Researcher: The surface this nanobody covers is mostly helical, and it belongs to a putative PKNOX2-like homeobox protein from Penaeus, possibly just one domain of it.

Target sequence: MNASLSASDSRRRTHQHPREAIEVLTAWLTEHRDHPYPDDDQKASLVRRTGLSTQQVGHWFTNARRRLLPKLRADLTKE

Starting nanobody: QVQLQESGGGLVMTGGSLRLSCAVSGRTSGIYSMAWFRQAPGKEREFVSGMILILETTYSADSVKDRFTISRDKTKNTVYLQMNSLKPEDTAVYYCAAARTFFRSRLRNPETVNYWGQGTQVTVSS

A model of the two together, with the target as the first chain:
Amino acid sequence: MNASLSASDSRRRTHQHPREAIEVLTAWLTEHRDHPYPDDDQKASLVRRTGLSTQQVGHWFTNARRRLLPKLRADLTKE
Amino acid sequence: QVQLQESGGGLVMTGGSLRLSCAVSGRTSGIYSMAWFRQAPGKEREFVSGMILILETTYSADSVKDRFTISRDKTKNTVYLQMNSLKPEDTAVYYCAAARTFFRSRLRNPETVNYWGQGTQVTVSS
């Protein structure tokens, strides 16, 4: 299940919505899994890289911390 | 440290179907994507279909998009490629691939693949 991202909404506003916005956010979450809360500067960077709004990035992280992070932590502890 | 073992290849008639399997073993931490590539004689290895594991999102090359489907069975640590409506141009050695990237654009490039299987031959006859 995708997070609540919409390519059509981003296209209407920015033309810069990267096809890989979800992958950018997922990579960030993976790298920062011990403290999965972007500060203002980090969020601004993610906004620029993804073409999503600040609200969309925030909402994605709220959902991802509940739905993706547990799966990610379980996968990363497998040896 | 990751071992990939393909199976399910063989000879099939045009219009037929095959399902390839890739058994994944070893240390899989840090592997974020899986893909199938293929290489026909005299050609470069090319991307067929891929998956970003945690997102469970899949992508296929345009030439196979309506005919091939990648899937995964997490309980068996196995990735599959279902190939339908096979054509002679699908004849190739098919390779399972594992990569550390989350990005589909990088996964399409064989140089970013971290681990390869040995390959399984698929031959589609007229």

Where does the binder sit?

Modeller: Its CDR3 loop lies along the target helix running through Arg19 to Thr30. CDR1 meets that helix at Thr30, and CDR2 reaches from it to the target's Lys71 and Leu72. Every structure here is computed, and every verdict on binding is a prediction from a modelled interface, not a measurement. Numbering is sequential along each chain, with no antibody scheme. Substitutions are always in the binder, and each candidate is compared with the parent sequence, the best design so far.

Researcher: What do Y59F and F103W do together?

Modeller: Tyr59 in CDR2 has no steady contact, while Phe103 in CDR3 rests on target Glu20, Glu23 and Val24. The pair is expected to hurt badly, with no reliable pose. Tryptophan may be too bulky here, though neither substitution is isolated.

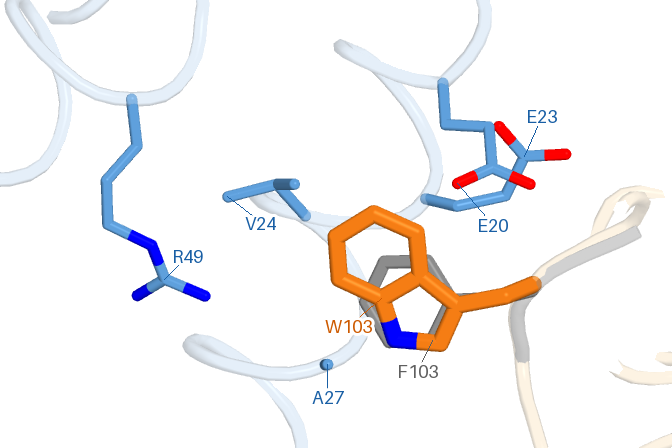
F103W overlaid on the parent pose near target Glu20, Glu23 and Val24, with the old side chain gray, the new one orange and target residues blue. The close-ups each come from a single predicted structure, whose polar contacts are dashed; only those that persist from model to model count as bonds in the text.

Researcher: And S29D with Y32D, both in CDR1?

Modeller: Ser29 grazes target Leu76, and Tyr32 leans on target Thr30. This candidate is far inferior by the score and has no dependable placement. Added negative charge may be unwelcome on a surface with several acidic residues.

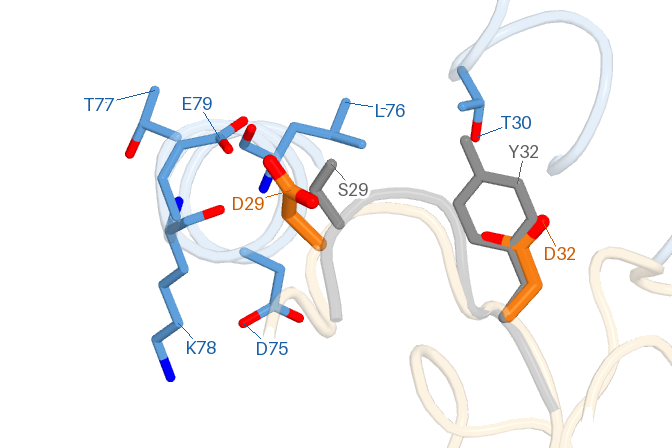
S29D and Y32D overlaid on the parent pose near target Thr30 and Leu76.

Researcher: What about F102H?

Modeller: Phe102 in CDR3 lies against target Thr26, Ala27 and Thr30. The substitution is expected to help. Histidine keeps that packing and adds a hydrogen bond to Thr30, while binder Arg104 gains a backbone hydrogen bond to target Glu23. A compact ring with polar nitrogens plausibly suits a patch flanked by threonines. His102 joins the parent sequence.

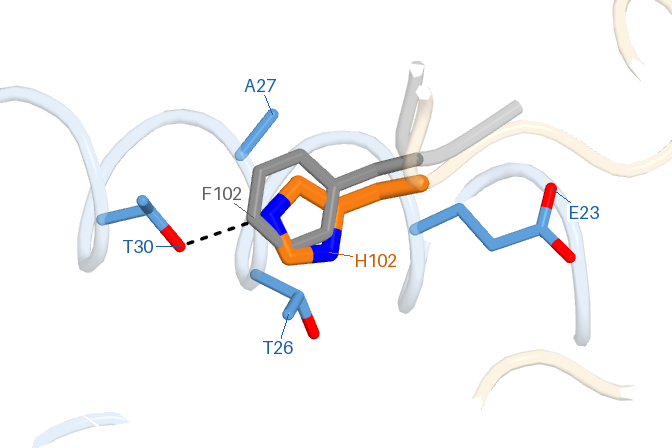
F102H beside target Thr26, Ala27 and Thr30.

Researcher: How does S29Q with F103N fare?

Modeller: In this parent, Ser29 brushes target Lys78, and Phe103 covers target Glu23, Val24 and Ala27. The pair is expected to hurt considerably, and no credible pose emerges. Asparagine is probably a poor cover for the nonpolar valine, but Gln29 could contribute too.

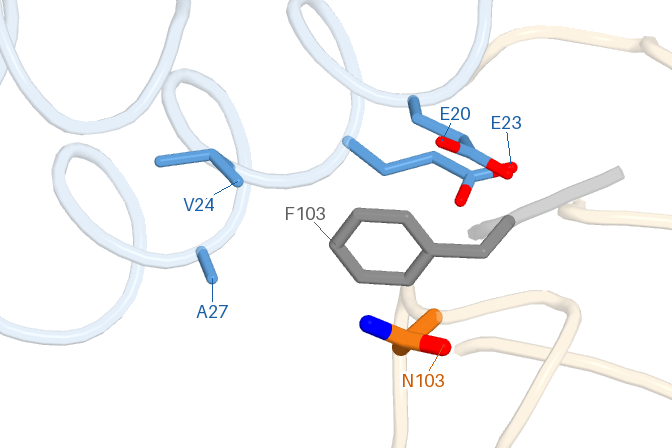
F103N beside target Glu23, Val24 and Ala27.

Researcher: What happens with Y32F?

Modeller: It removes the hydroxyl from the tyrosine resting on target Thr30. By the score, little changes. Phe32 touches target Thr30 and Leu76, and binder Phe103 picks up target Glu20. The hydroxyl appears dispensable, but the parent sequence keeps Tyr32.

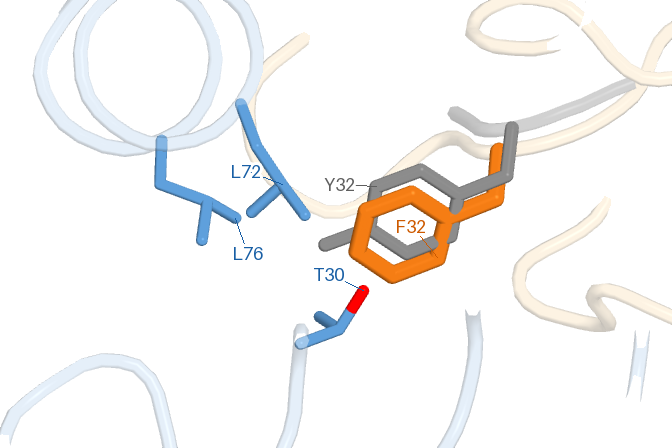
Y32F near target Thr30, Leu72 and Leu76.

Researcher: And Y32L with L55F?

Modeller: Tyr32 sits on target Thr30, and Leu55 in CDR2 nestles against target Ile22 and Thr26. The result is much inferior by the score, without a trustworthy pose. A rigid ring may crowd the space that Leu55 fills, although the pairing leaves the cause open.

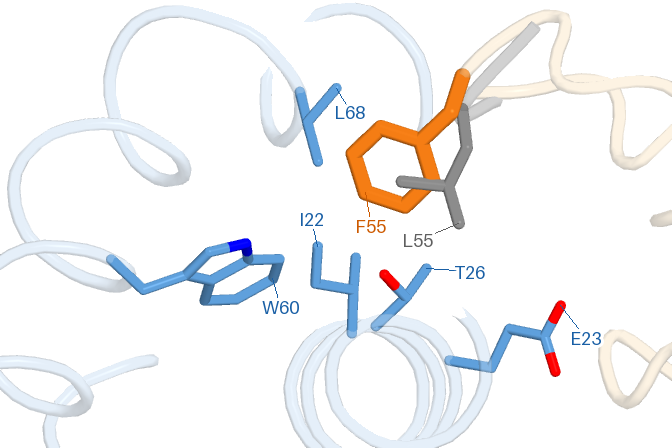
L55F overlaid on the parent pose near target Ile22, Thr26 and Trp60.

Researcher: What is predicted for I54R with R104K?

Modeller: Ile54 in CDR2 presses on target Lys71 and Leu72. Arg104 in CDR3 touches target Glu23 and bonds to it through the backbone, but lies near the like charge of target Arg19. Together the substitutions are expected to hurt severely, leaving the placement uncertain. Arg54 would put a positive charge beside Lys71, a possible source of repulsion.

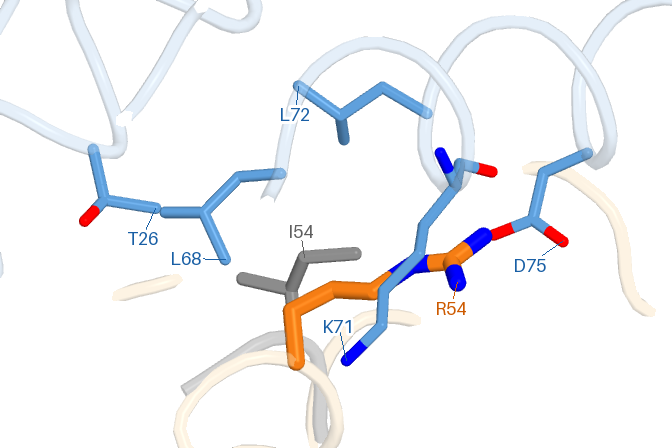
I54R overlaid on the parent pose near target Leu68, Lys71 and Leu72.

Researcher: How about Y32I with I54T?

Modeller: Tyr32 contacts target Thr30, and Ile54 contacts target Lys71 and Leu72. By the score this is far inferior, and the binder finds no convincing position. Threonine is branched like isoleucine but smaller and polar, so it may cover Leu72 poorly. The share due to Ile32 is unknown.

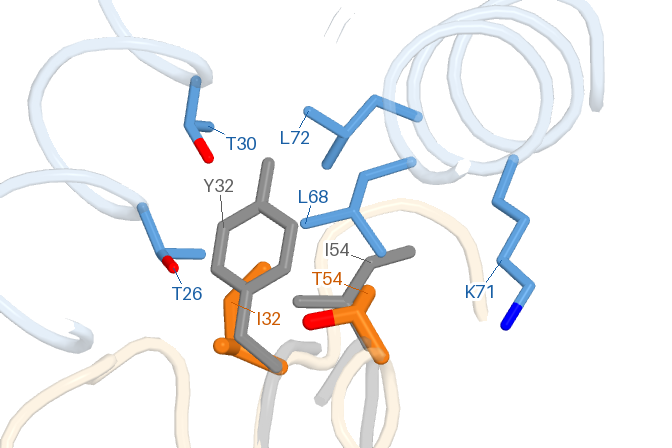
Y32I and I54T overlaid on the parent pose near target Thr30, Lys71 and Leu72.

Researcher: What do L55Q and H102M give?

Modeller: Leu55 lies on target Ile22 and Thr26. His102 spans target Thr26, Ala27 and Thr30, hydrogen-bonding to the last. The expected harm is large, with no reliable pose. Glutamine brings polarity to a nonpolar contact and methionine gives up the hydrogen-bonding ring, so either could be responsible.

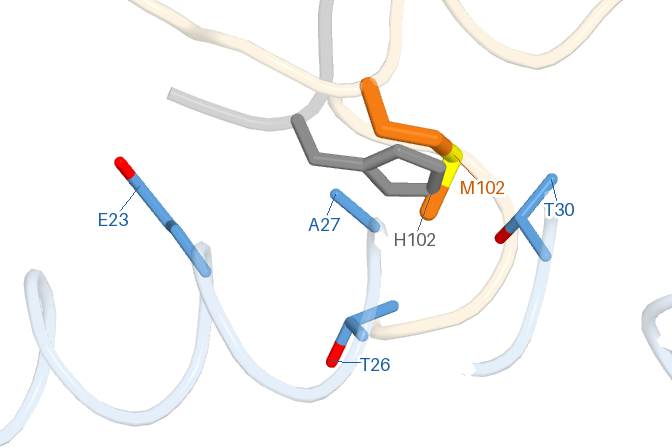
H102M beside target Thr26, Ala27 and Thr30.

Researcher: And I54G alone?

Modeller: It removes the side chain lying against target Lys71 and Leu72. This candidate is far inferior by the score, and no dependable pose remains. The loss belongs to position 54 alone, suggesting that its hydrophobic bulk anchors CDR2, though glycine may also loosen the loop.

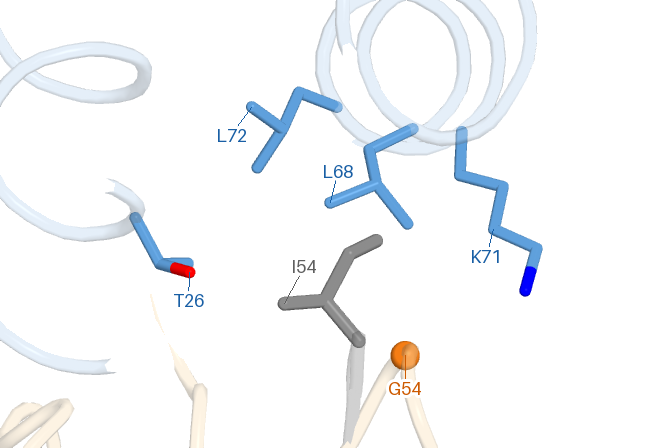
I54G near target Leu68, Lys71 and Leu72.

Researcher: What about Y32T with I52F?

Modeller: Tyr32 rests on target Thr30, while Ile52 in CDR2 only skims target Glu23. The combination is expected to hurt greatly, and its pose is unresolved. The contacts do not explain why, although a larger residue at 52 might disturb the loop.

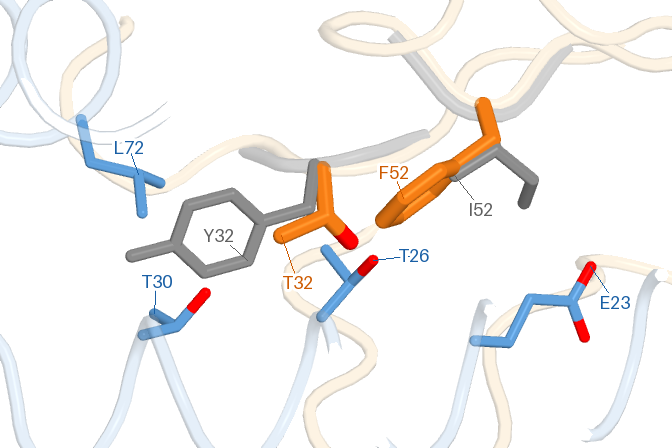
Y32T and I52F overlaid on the parent pose near target Glu23 and Thr30.

Researcher: How does I54K with R104Q compare?

Modeller: Ile54 meets target Lys71 and Leu72, and Arg104 meets target Glu23, close to target Arg19. The score makes this much inferior, with no credible placement. Glutamine would remove the repulsion from Arg19, but any benefit may be swamped by putting a charge at the hydrophobic position 54.

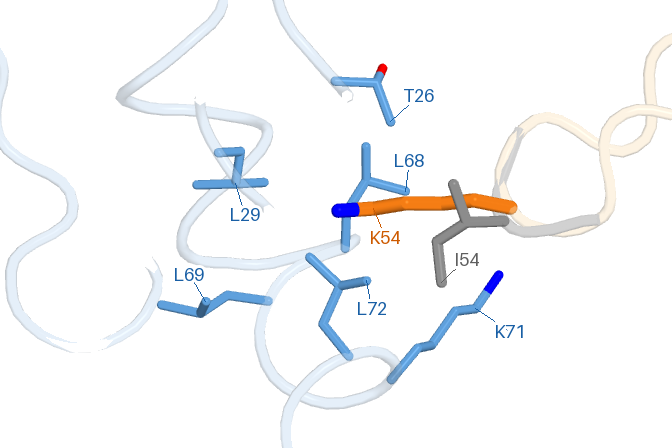
I54K overlaid on the parent pose near target Leu68, Lys71 and Leu72.

Researcher: And R27E with I52K?

Modeller: Arg27 in CDR1 has only a glancing contact with target Glu79, as Ile52 does with target Glu23. These substitutions are expected to hurt heavily, and no trustworthy pose appears. Such light contacts explain little. Glu27 might repel Glu79, or Lys52 might unsettle CDR2.

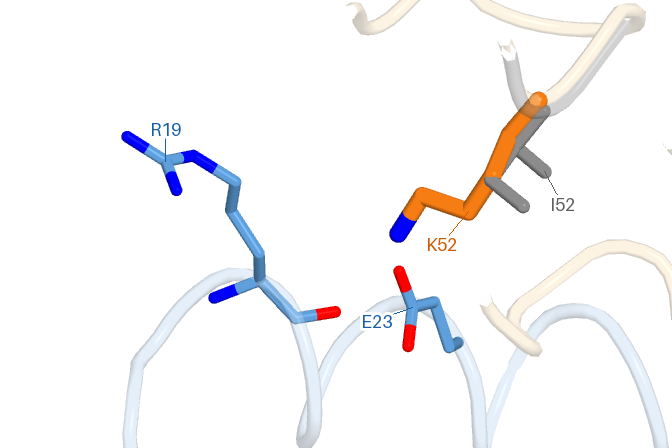
I52K overlaid on the parent pose near target Arg19 and Glu23.

Researcher: What does R27G do?

Modeller: It removes the arginine that brushes target Glu79. The expected effect is about neutral. Gly27 has no steady contact, and binder Tyr32 gains a hydrogen bond to target Arg33. The arginine seems to contribute little in this pose, and the parent sequence stays as it is.

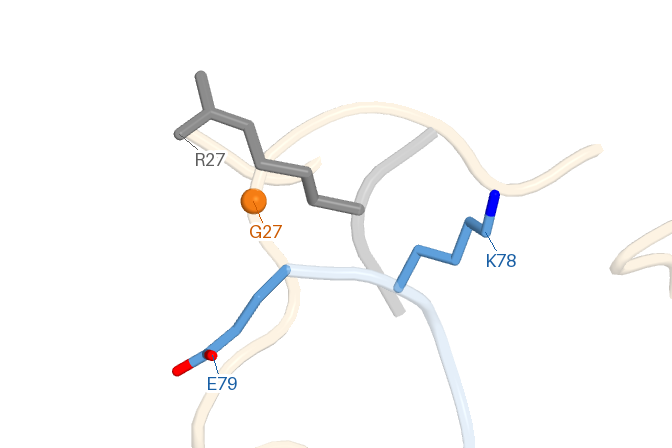
R27G near target Lys78 and Glu79.

Researcher: And H102Y?

Modeller: His102 lies across target Thr26, Ala27 and Thr30 and hydrogen-bonds to Thr30. Tyrosine is far inferior by the score, giving no reliable pose. Since phenylalanine fits here and histidine does better, the likely problem is length: the added hydroxyl may not fit against the helix.

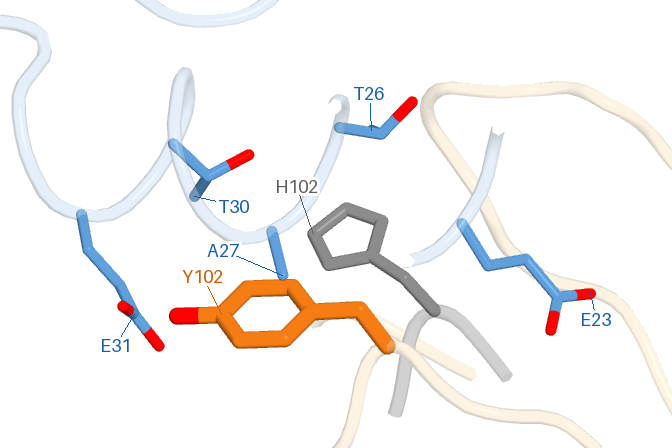
H102Y beside target Thr26, Ala27, Thr30 and Glu31.

Researcher: What is the outcome for T57Y with R104Y?

Modeller: Thr57 in CDR2 has no steady contact, and Arg104 touches target Glu23 while sitting near target Arg19. The pair is expected to help greatly. Tyr57 spreads over target Arg19, Ile22 and Glu23, and Tyr104 keeps the backbone hydrogen bond to Glu23. Binder Thr58 gains a backbone hydrogen bond to Arg19, binder Tyr59 settles against that arginine, and binder Ser29 meets target Leu76. The salt bridge from binder Glu56 to target Lys71 is lost.

Removing a positive charge may let CDR2 close around Arg19 while the new ring at 57 buries more surface, but the credit cannot be divided. Both tyrosines enter the parent sequence.

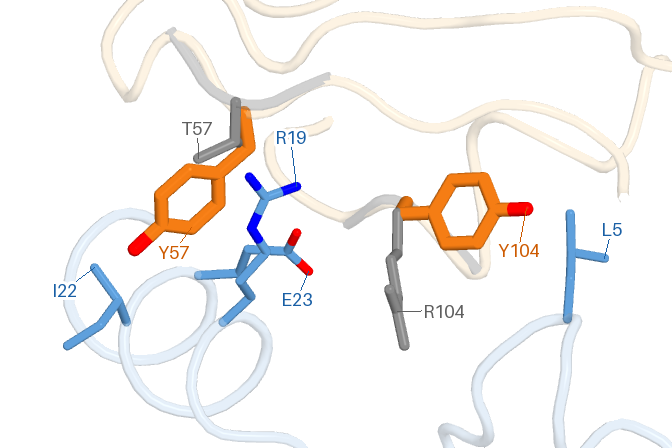
T57Y and R104Y near target Arg19, Ile22 and Glu23, with the old binder overlaid on the new pose.

Researcher: What about Y32L with F103L?

Modeller: In this parent, Tyr32 touches target Thr30 and Leu72, and Phe103 covers target Glu23, Val24 and Ala27. The candidate is superior by the score. The pose shifts, with Leu32 just grazing target Leu76 and Leu103 holding on to Glu23 and Val24. Binder Thr28 now hydrogen-bonds to target Asp75 and Thr77 and rests against the latter. Binder Arg27 loses a salt bridge to target Glu79 and binder Ser29 leaves Leu76, but binder Lys74 escapes the like charge of target Lys71.

Smaller side chains may let the binder resettle toward the target's tail. Y32L also appeared in a poor candidate with L55F, so its effect may depend on context, and neither leucine earns sole credit. Both are carried forward.

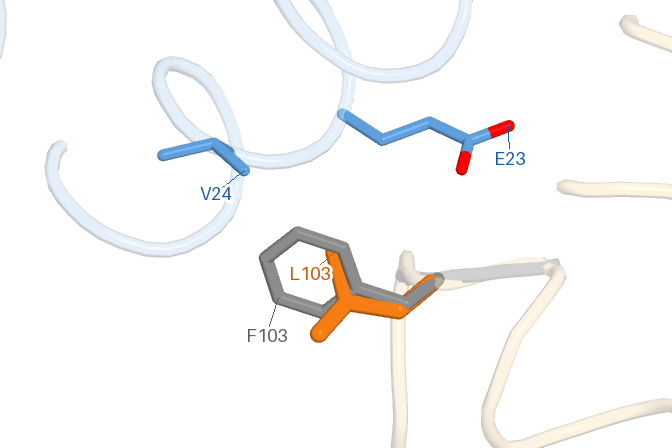
F103L beside target Glu23 and Val24, with the old binder overlaid on the new pose.

Researcher: Which design is best overall?

Modeller: The one carrying Y32L, T57Y, F102H, F103L and R104Y. It is far superior to the start by the score, and its interface is predicted with confidence.

Final nanobody: QVQLQESGGGLVMTGGSLRLSCAVSGRTSGILSMAWFRQAPGKEREFVSGMILILEYTYSADSVKDRFTISRDKTKNTVYLQMNSLKPEDTAVYYCAAARTHLYSRLRNPETVNYWGQGTQVTVSS

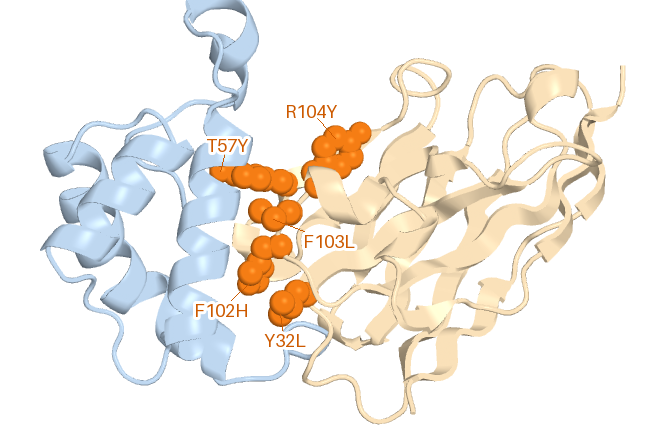
The whole final complex, with the target pale blue, the binder pale orange and side chains that differ from the start as orange spheres.

Researcher: So what does this target want from a binder?

Modeller: The predictions favor close coverage of the target helix from Arg19 to Thr30. Binder position 102 suits a compact ring that hydrogen-bonds to Thr30, and 103 a moderate hydrophobic side chain over Val24. Around target Arg19, Ile22 and Glu23, they favor leucine at 55, tyrosines at 57 and 59, and an uncharged tyrosine at 104, though those preferences rest on paired substitutions.

Binder Ile54 supplies the hydrophobic anchor on target Leu68, Lys71, Leu72 and Leu76. Along the target's tail, binder Thr28, Ser29 and framework Arg72 provide hydrogen bonds, while binder Ile31 and Leu53 add nonpolar contact. Position 32 accepts an aromatic ring or, in the final setting, leucine.

The clearest things to avoid are glycine at 54 and tyrosine at 102. With less certainty, the predictions also discourage polar or charged side chains at 54, glutamine or phenylalanine at 55, tryptophan or asparagine at 103, replacing Ile52, and adding acidic residues to CDR1.